User: The target is a zinc-binding domain-containing protein from Spirochaetota, possibly just one domain of it: MSFKKKNIHPILKHTPFLGSGRNKIIHSTENPCPEAYLVDVDDRWYIKSIPDGGYVRCPKCFPSKDR

The starting binder is an antibody Fv, numbered sequentially along each chain: VH: QVQLQESGPELVKPGASVKISCKASGYTFTDDYMSWVKQSNGKSLEWIGIIDPDVSDTNYNQKFKGKATLTVDQASSTAYMQLNSLTSEDSAVYYCVRLEIRNVAMDYWGQGTTLTVSS VL: DIVLTQSPSSIYASLGERVTLTCKASQDILKYLNWFQQKPGKSPKTLIYRASRLMDGVPSRFSGGGSGQDYSLTISSLEFEDIGIYYCLQNYLEPITFGGGTRLEIK

Backbone model:
Amino acid sequence: MSFKKKNIHPILKHTPFLGSGRNKIIHSTENPCPEAYLVDVDDRWYIKSIPDGGYVRCPKCFPSKDR
Amino acid sequence: QVQLQESGPELVKPGASVKISCKASGYTFTDDYMSWVKQSNGKSLEWIGIIDPDVSDTNYNQKFKGKATLTVDQASSTAYMQLNSLTSEDSAVYYCVRLEIRNVAMDYWGQGTTLTVSS
Amino acid sequence: DIVLTQSPSSIYASLGERVTLTCKASQDILKYLNWFQQKPGKSPKTLIYRASRLMDGVPSRFSGGGSGQDYSLTISSLEFEDIGIYYCLQNYLEPITFGGGTRLEIK
């Protein structure tokens, strides 16, 4: 199944992280995976750096190919 | 408290340039974007552009490319808008408006800077 | 560009009345809609962001709602201090655009 790639929010170009009110998974706004688009609009928040408190990068949005 | 304090009113001649300032306080200046808005003669408002103070990246309304230049000074927590080649059509009240990133909110407005361009 | 159409252009209402303003977008803006008030000679004051979320200090008689293309602002019981012009703005897509405003006056 192909997934249409859209900017998560086109005004927020230098805001690379998208969070949810429901979990501590951080998605990419710049390279969003399909699950990033499924974050309910009402739960979305945006931030320039990953906050303290156990937040982790979504492995699909942030593949570890240069370890 | 978040506050945006703009510079005072300007009376200028056609062809001149002006630089309007917007001093921010009550939050970390580089955490959020700053936008600028024109309101002429109490008519519809127009968005001019936006700047990310952290990296000085800008986007402009196409109507204002070449007319407006947005900059910041991080050390003084101040945003600037320069308007070039002024004409009477540039006479308006200009507002700075914060775009609070977390909630994508246009939440706090400056008090406005009145620009009058007259011969 | 996303066009925001506000209606009505003017409201004359009595103290205590329920007043509803509408803002229609030319496309889905995913609730990235803000409402602000401007009193004569004053700077704008944001009341609502994300379609329905009240700014701190805004009286609870104000509420916002809607989704997709259709949004509304309601004042449940009109007060004298609510006189002014109400605007919507969308900050989903550049350029950020504004509605034409709704003027609210007391009979």
């Amino acid at each position: 199944m192909s997934f249409k790639k859209k900017n998560i929010h086109p005004i927020l170009k230098h805001t690379p992280f998208l969070g949810s009110g429901r979990n501590k998974i951080i998605h990419s706004t710049e390279n969003p995976c399909p699950e990033a688009y499924l974050v309910d609009v009402d739960d979305r928040w945006y931030i320039k750096s990953i906050p303290d408190g156990g937040y982790v990068r979504c492995p699909k949005c942030f593949p570890s190919k240069d370890r | 408290q978040v506050q945006l304090q703009e510079s005072g009113p300007e009376l200028v001649k056609p062809g001149a340039s002006v630089k309007i300032s917007c001093k921010a306080s009550g939050y970390t200046f580089t955490d959020d974007y700053m936008s600028w808005v024109k309101q002429s003669n109490g008519k519809s408002l127009e968005w001019i552009g936006i700047i990310d103070p952290d990296v000085s990246d800008t986007n402009y309304n196409q109507k204002f490319k070449g007319k407006a230049t947005l900059t910041v000074d991080q050390a003084s927590s101040t945003a600037y808008m320069q308007l070039n080649s002024l004409t009477s059509e540039d006479s308006a009240v200009y507002y700075c408006v914060r775009l609070e990133i977390r909630n994508v909110a246009m939440d706090y407005w400056g008090q406005g800077t009145t620009l009058t361009v007259s011969s | 560009d996303i066009v925001l159409t506000q209606s009505p252009s003017s409201i004359y209402a009595s103290l205590g009345e329920r007043v509803t303003l509408t803002c229609k977008a030319s496309q889905d803006i995913l609730k990235y809609l803000n409402w602000f008030q401007q009193k004569p000679g004053k700077s704008p004051k944001t009341l609502i962001y994300r379609a329905s979320r009240l700014m701190d200090g805004v009286p609870s008689r104000f509420s916002g709602g809607g989704s997709g293309q259709d949004y509304s602002l309601t004042i449940s019981s009109l007060e004298f201090e609510d006189i002014g012009i109400y605007y919507c703005l969308q900050n989903y897509l550049e350029p950020i655009t504004f509605g034409g405003g709704t003027r609210l006056e007391i009979k």

Where do they meet?

Expert: The structures and all effects on binding come from a computer model's assessment, not from measurement. The site spans the target's loop from Ile8 to Thr15, helical Val41 and Asp42, the strand from Arg44 to Ile47, and Lys48. The heavy chain covers Lys13 to Thr15, the strand and Lys48, while the light chain faces His9 to Ile11, Val41 and Asp42. This design is the first reference, and each round builds on the best so far.

User: What does heavy-chain Tyr33→Arg + Asp57→Trp do?

Expert: The predicted effect is neutral. In CDR-H1, arginine keeps tyrosine's hydrogen bond to target Thr15, moves a backbone contact from His14 to Lys13, and loses the packing on Leu12. In CDR-H2, tryptophan retains the contacts with target His14 and also rests on Lys13. Gains and losses may cancel.

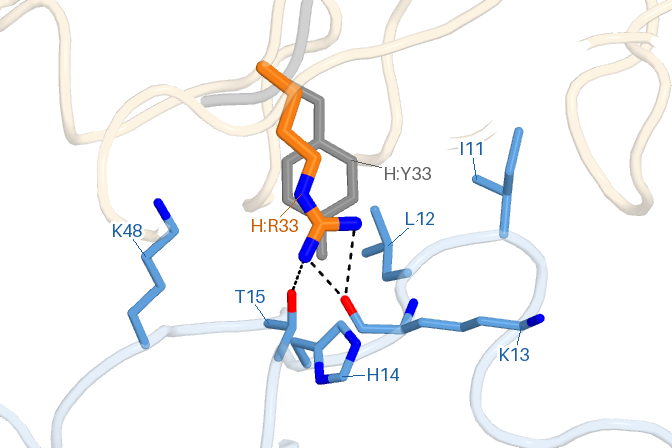
Heavy-chain Tyr33→Arg near target Leu12 to Thr15, with the old side chain gray, the new one orange and target residues blue. In every panel, a dashed line is a polar contact in that particular model; the text counts only contacts that most of the models share.

User: And heavy-chain Thr30→Tyr + light-chain Ile96→Phe?

Expert: This is expected to hurt badly. Heavy-chain Thr30 hydrogen-bonds through its backbone to target Lys48, and light-chain Ile96, in CDR-L3, lies against target Ile11. The variant has no reliable pose, so crowding by either ring is only a guess.

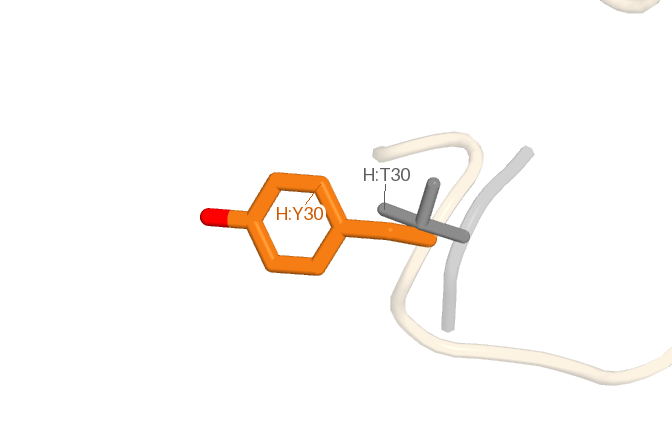
Heavy-chain Thr30→Tyr, with no target residue close enough to draw.

User: How about heavy-chain Tyr33→Glu + light-chain Tyr92→Val?

Expert: The calculation strongly disfavors it, and the model cannot place the antibody confidently. The heavy-chain tyrosine touches target Leu12, His14 and Thr15, and the light-chain one covers Pro10. Removing both rings plausibly leaves this loop poorly supported.

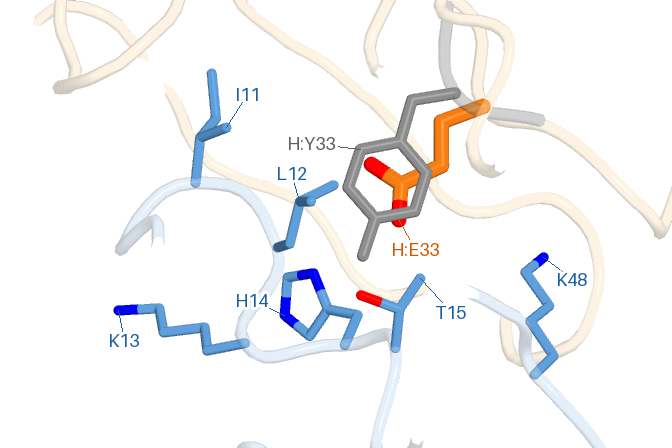
Heavy-chain Tyr33→Glu beside target Leu12, His14 and Thr15.

User: What of heavy-chain Asp57→Asn + light-chain Leu30→Asp?

Expert: The predicted stability hardly moves. Asparagine meets target His14 just as aspartate does. In CDR-L1, the new aspartate replaces a glancing contact with target Val41 by a salt bridge to Lys6, but several contacts with His9 disappear, perhaps offsetting it.

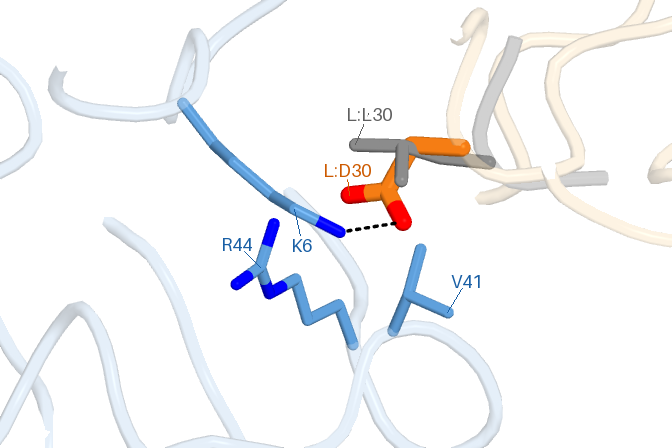
Light-chain Leu30→Asp among target Lys6, Val41 and Arg44.

User: What happens with light-chain Ser52→Lys + Asn91→Asp?

Expert: The pair is predicted to stabilize the complex and becomes the reference. Ser52, in CDR-L2, has no steady partner, whereas the longer, positive lysine forms a salt bridge with target Asp42. Light-chain position 91 keeps its backbone hydrogen bond to target His9. The bridge is the likelier explanation, though neither substitution is tested alone.

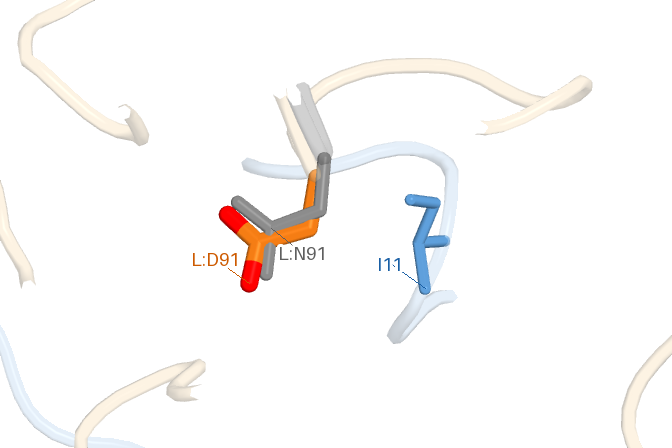
Light-chain Asn91→Asp near target Ile11.

User: And light-chain Asp91→Asn + Leu93→Gln?

Expert: The calculation is indifferent, so the reference stays. The backbone bond to target His9 persists, and glutamine lies on target Pro10 as leucine does. This suggests that the charge at light-chain position 91 matters little here.

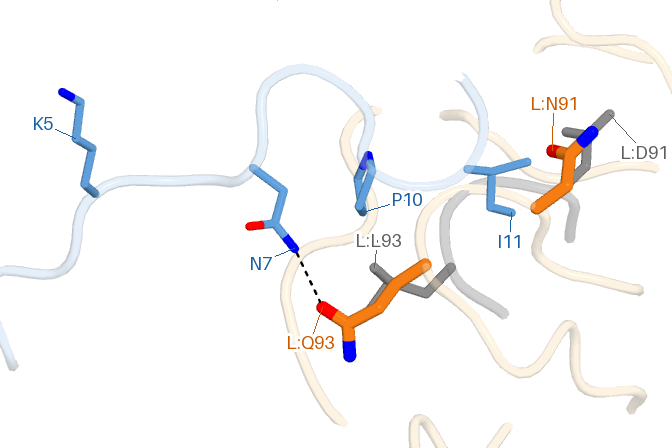
Light-chain Leu93→Gln + Asp91→Asn near target Pro10 and Ile11.

User: What about heavy-chain Asp57→Trp + light-chain Leu93→Glu?

Expert: This is expected to help, and both substitutions carry forward. Heavy-chain Asp57 only grazes target His14 in the reference, while tryptophan spreads its broad ring over Lys13 and His14. The glutamate maintains contact with target Pro10. The extra packing may contribute, although tryptophan brings no net gain when paired with heavy-chain Arg33.

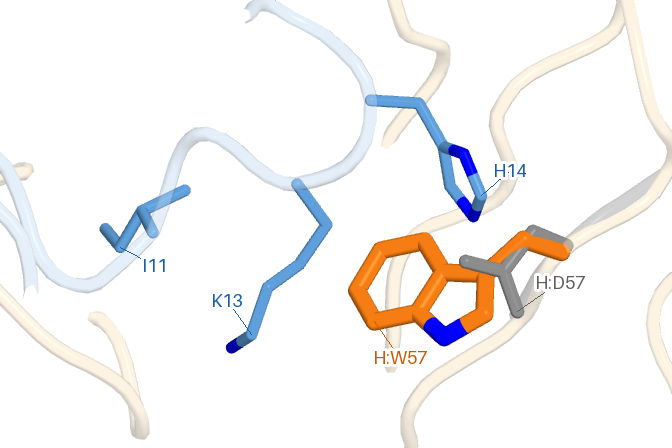
Heavy-chain Asp57→Trp beside target Lys13 and His14.

User: How does light-chain Glu94→Tyr + Ile96→Leu fare?

Expert: No real change is predicted. Both CDR-L3 positions still press against target Ile11, and the tyrosine adds a hydrogen bond to its backbone. An extra bond evidently need not improve a design, and the reference stands.

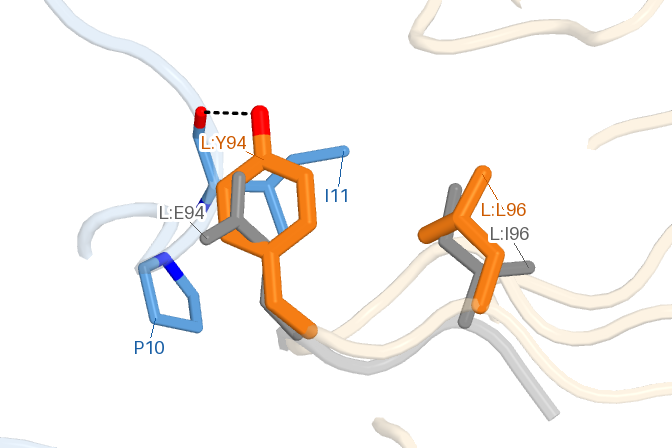
Light-chain Glu94→Tyr + Ile96→Leu near target Pro10 and Ile11.

User: And heavy-chain Ile101→Leu + light-chain Tyr32→Arg?

Expert: Together they are predicted to destabilize the complex severely, leaving no trustworthy pose. In the reference, the CDR-H3 isoleucine sits on target Thr15 and Tyr46, while the CDR-L1 tyrosine touches His9 and hydrogen-bonds to Tyr46. Altered branching or a new positive charge could each disturb the fit around target Tyr46.

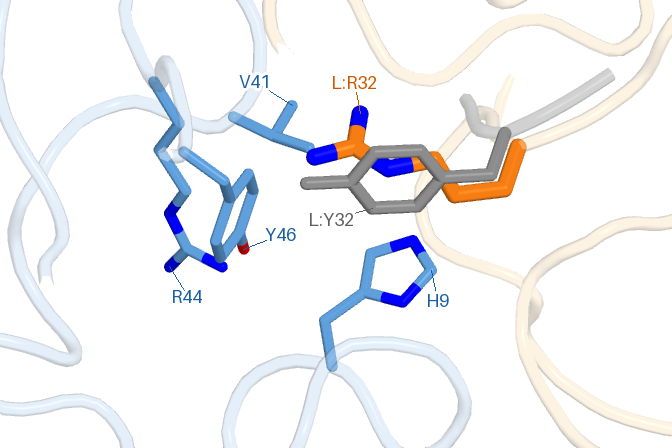
Light-chain Tyr32→Arg among target His9, Val41, Arg44 and Tyr46.

User: What does light-chain Lys31→Ile + Arg50→Met do?

Expert: It is disfavored by the calculation. Lys31 loses its salt bridge to target Asp42, and Arg50 its hydrogen bonds to the backbone of target Val41 and Arg44. The replacements still touch this patch, but nonpolar contact appears a poor substitute for charge pairing and hydrogen-bond donors.

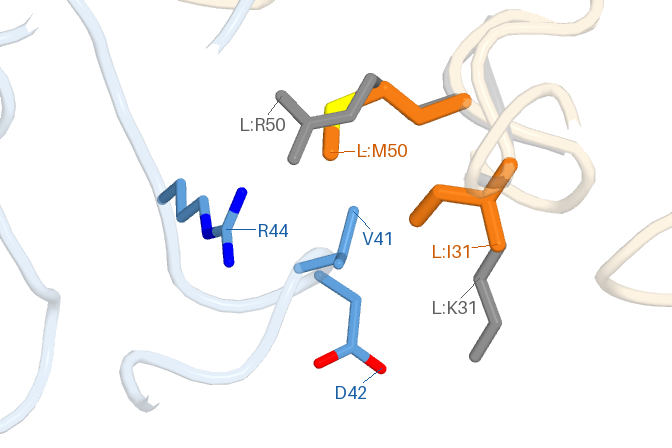
Light-chain Lys31→Ile + Arg50→Met facing target Val41, Asp42 and Arg44.

User: How about heavy-chain Thr30→Trp + light-chain Leu30→Trp?

Expert: These are expected to hurt. The heavy-chain backbone still bonds to target Lys48, and the light-chain side chain still meets target Val41. Neither large ring finds a new partner, but the contacts do not explain the decline.

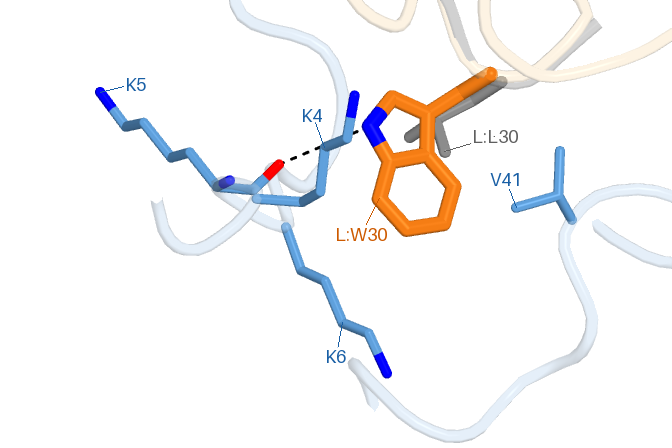
Light-chain Leu30→Trp near target Lys5, Lys6 and Val41.

User: And heavy-chain Arg102→Val + light-chain Asp91→Thr?

Expert: The prediction is a destabilized complex. In CDR-H3, valine preserves the backbone-to-backbone hydrogen bond with target Tyr46 but lacks arginine's packing on Trp45, probably because it is too short. The threonine gives up the bond to target His9, and neighboring light-chain Tyr92 leaves Pro10. Either substitution could be responsible.

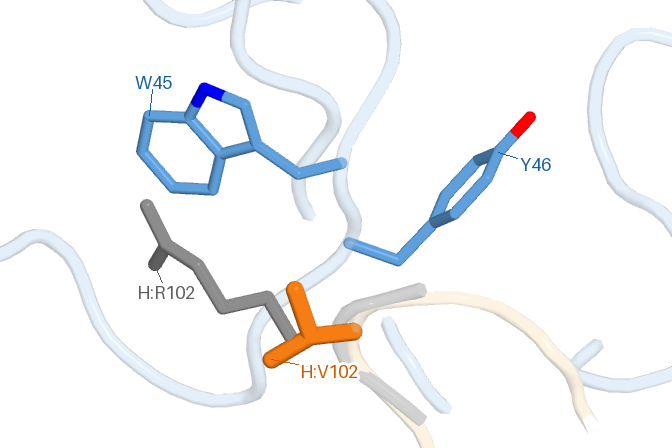
Heavy-chain Arg102→Val beside target Trp45 and Tyr46.

User: What of light-chain Leu30→Val + Ile96→Leu?

Expert: The calculation rates it about level with the reference, which stays. Valine still reaches target Val41, and leucine target Ile11. Both positions seem to tolerate modest aliphatic swaps.

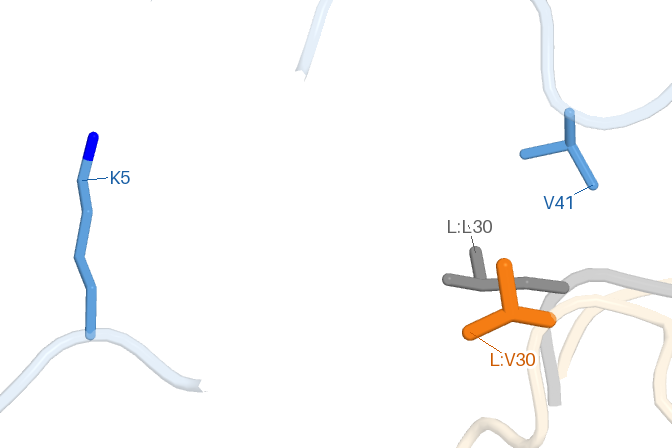
Light-chain Leu30→Val near target Lys5 and Val41.

User: What happens with heavy-chain Asp54→Glu + light-chain Tyr32→Ser?

Expert: The calculation favors this pair, making it the new reference. The CDR-H2 glutamate keeps the salt bridge to target Lys48. Serine gives up the ring's contacts with target His9 and Tyr46 and instead hydrogen-bonds to His9. Meanwhile, light-chain Tyr92 gains a backbone bond with target Ile11, and light-chain Glu93 a salt bridge to target Lys5. The smaller residue may let the target loop settle closer, though the glutamate could also contribute.

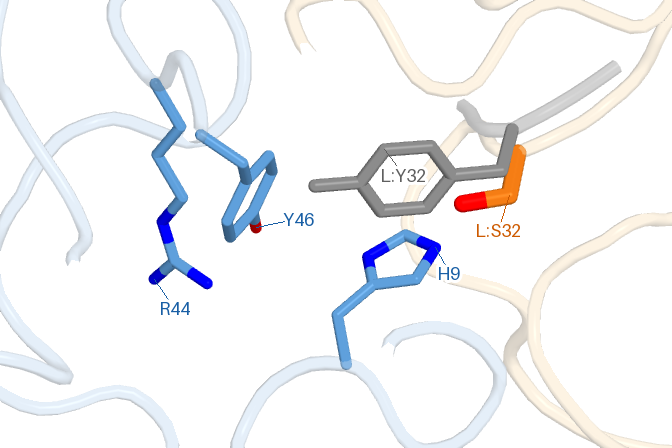
Light-chain Tyr32→Ser among target His9, Arg44 and Tyr46.

User: And heavy-chain Glu54→Trp + Arg102→Leu?

Expert: A large destabilization is predicted, with no dependable pose. The substitutions remove an acid paired with target Lys48 and the long side chain lying on target Trp45. Both losses plausibly matter, but their shares are unknown.

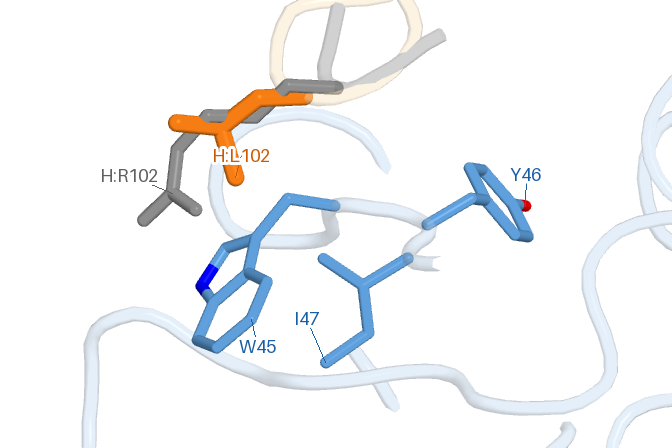
Heavy-chain Arg102→Leu near target Trp45, Tyr46 and Ile47.

User: How does heavy-chain Ile101→Thr + light-chain Ile96→Phe fare?

Expert: It is expected to hurt greatly, and its placement is uncertain. Threonine offers less nonpolar surface where the heavy-chain isoleucine nestles among target Thr15, Tyr46 and Lys48. Phenylalanine, already part of one heavily disfavored pair, may instead be too bulky beside target Ile11.

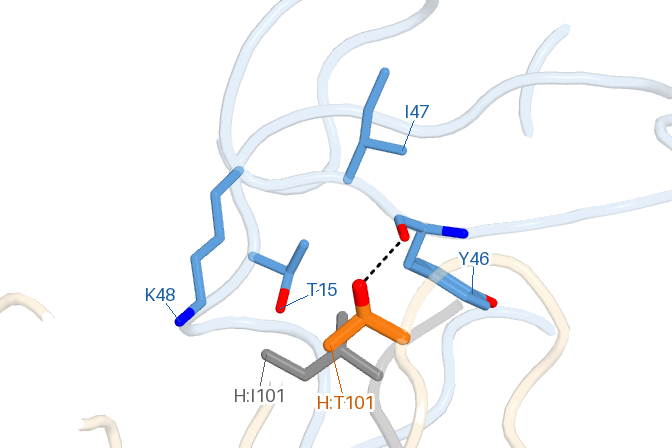
Heavy-chain Ile101→Thr among target Thr15, Tyr46 and Lys48.

User: What about heavy-chain Asn59→Tyr + Ile101→Glu?

Expert: This is heavily disfavored by the calculation, which finds no convincing arrangement. Asn59, in CDR-H2, only brushes target Lys13, while glutamate puts a charge where Ile101 makes close packing contacts. With leucine, threonine and glutamate all in sharply poorer designs, isoleucine's particular shape may matter, although each comes with a second substitution.

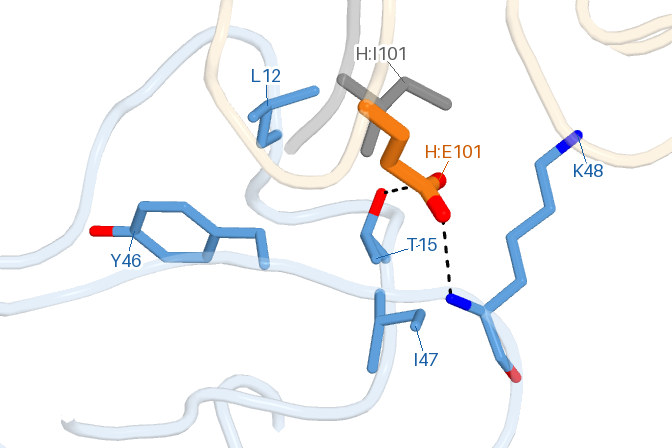
Heavy-chain Ile101→Glu near target Thr15, Tyr46 and Lys48.

User: And heavy-chain Trp57→Asp + light-chain Asp91→Asn?

Expert: These reversions are predicted to destabilize the complex. Aspartate keeps contact with target His14 but loses the packing on Lys13. Asparagine restores a backbone bond to target His9, while light-chain Glu93 loses its bridge to target Lys5. Since the same light-chain reversion appears in a neutral round, the missing tryptophan is the likelier cause.

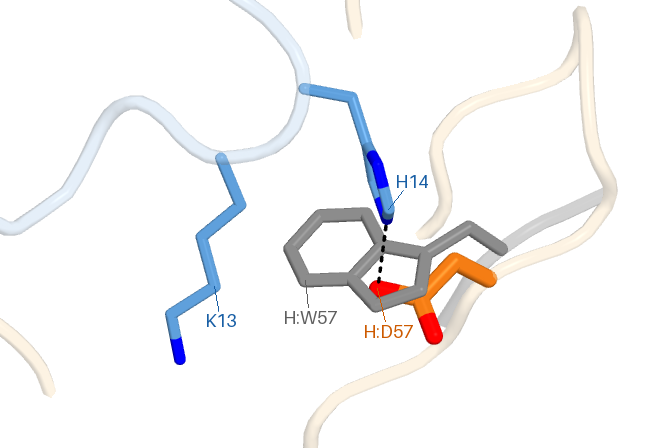
Heavy-chain Trp57→Asp beside target Lys13 and His14.

User: Which design is best overall?

Expert: It is the reference carrying heavy-chain Asp54→Glu + Asp57→Trp and light-chain Tyr32→Ser + Ser52→Lys + Asn91→Asp + Leu93→Glu. The calculation strongly favors it over the start and models its interface confidently.

Its sequence is: VH: QVQLQESGPELVKPGASVKISCKASGYTFTDDYMSWVKQSNGKSLEWIGIIDPEVSWTNYNQKFKGKATLTVDQASSTAYMQLNSLTSEDSAVYYCVRLEIRNVAMDYWGQGTTLTVSS VL: DIVLTQSPSSIYASLGERVTLTCKASQDILKSLNWFQQKPGKSPKTLIYRAKRLMDGVPSRFSGGGSGQDYSLTISSLEFEDIGIYYCLQDYEEPITFGGGTRLEIK

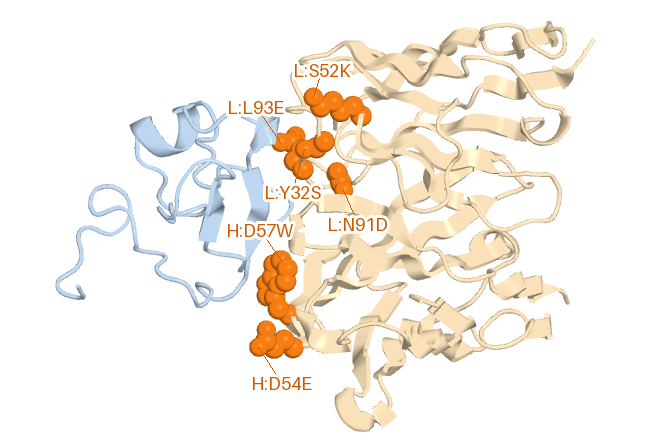
The whole final complex, with the target pale blue, the binder pale orange and side chains that differ from the start as orange spheres.

User: What does this target want from a binder?

Expert: The predictions favor matched charges around a closely fitted center, with the caveat that every substitution is judged in a pair. Target Val41, Asp42 and Arg44 suit positive hydrogen-bond donors at light-chain positions 31, 50, 52 and 53. The target's lysines suit acids: heavy-chain Asp52 and Glu54 for Lys48, and light-chain Glu93 and Glu94 for Lys5 and Lys13.

In the center, the favored design has heavy-chain Ile101 and Val104 against target Tyr46, and the long heavy-chain Arg102 on target Trp45. Along the target loop, it places aromatic heavy-chain Tyr33 on Leu12, heavy-chain Trp57 on Lys13 and His14, and light-chain Tyr92 on Pro10. A small, polar light-chain Ser32 meets target His9, and isoleucine or leucine at light-chain position 96 suits target Ile11.

The predictions argue against replacing heavy-chain Ile101 or Arg102, stripping the positive groups around target Asp42, or removing both tyrosines from the target loop. Large rings at heavy-chain position 30 or light-chain position 96 are also best avoided, as they appear only in disfavored designs.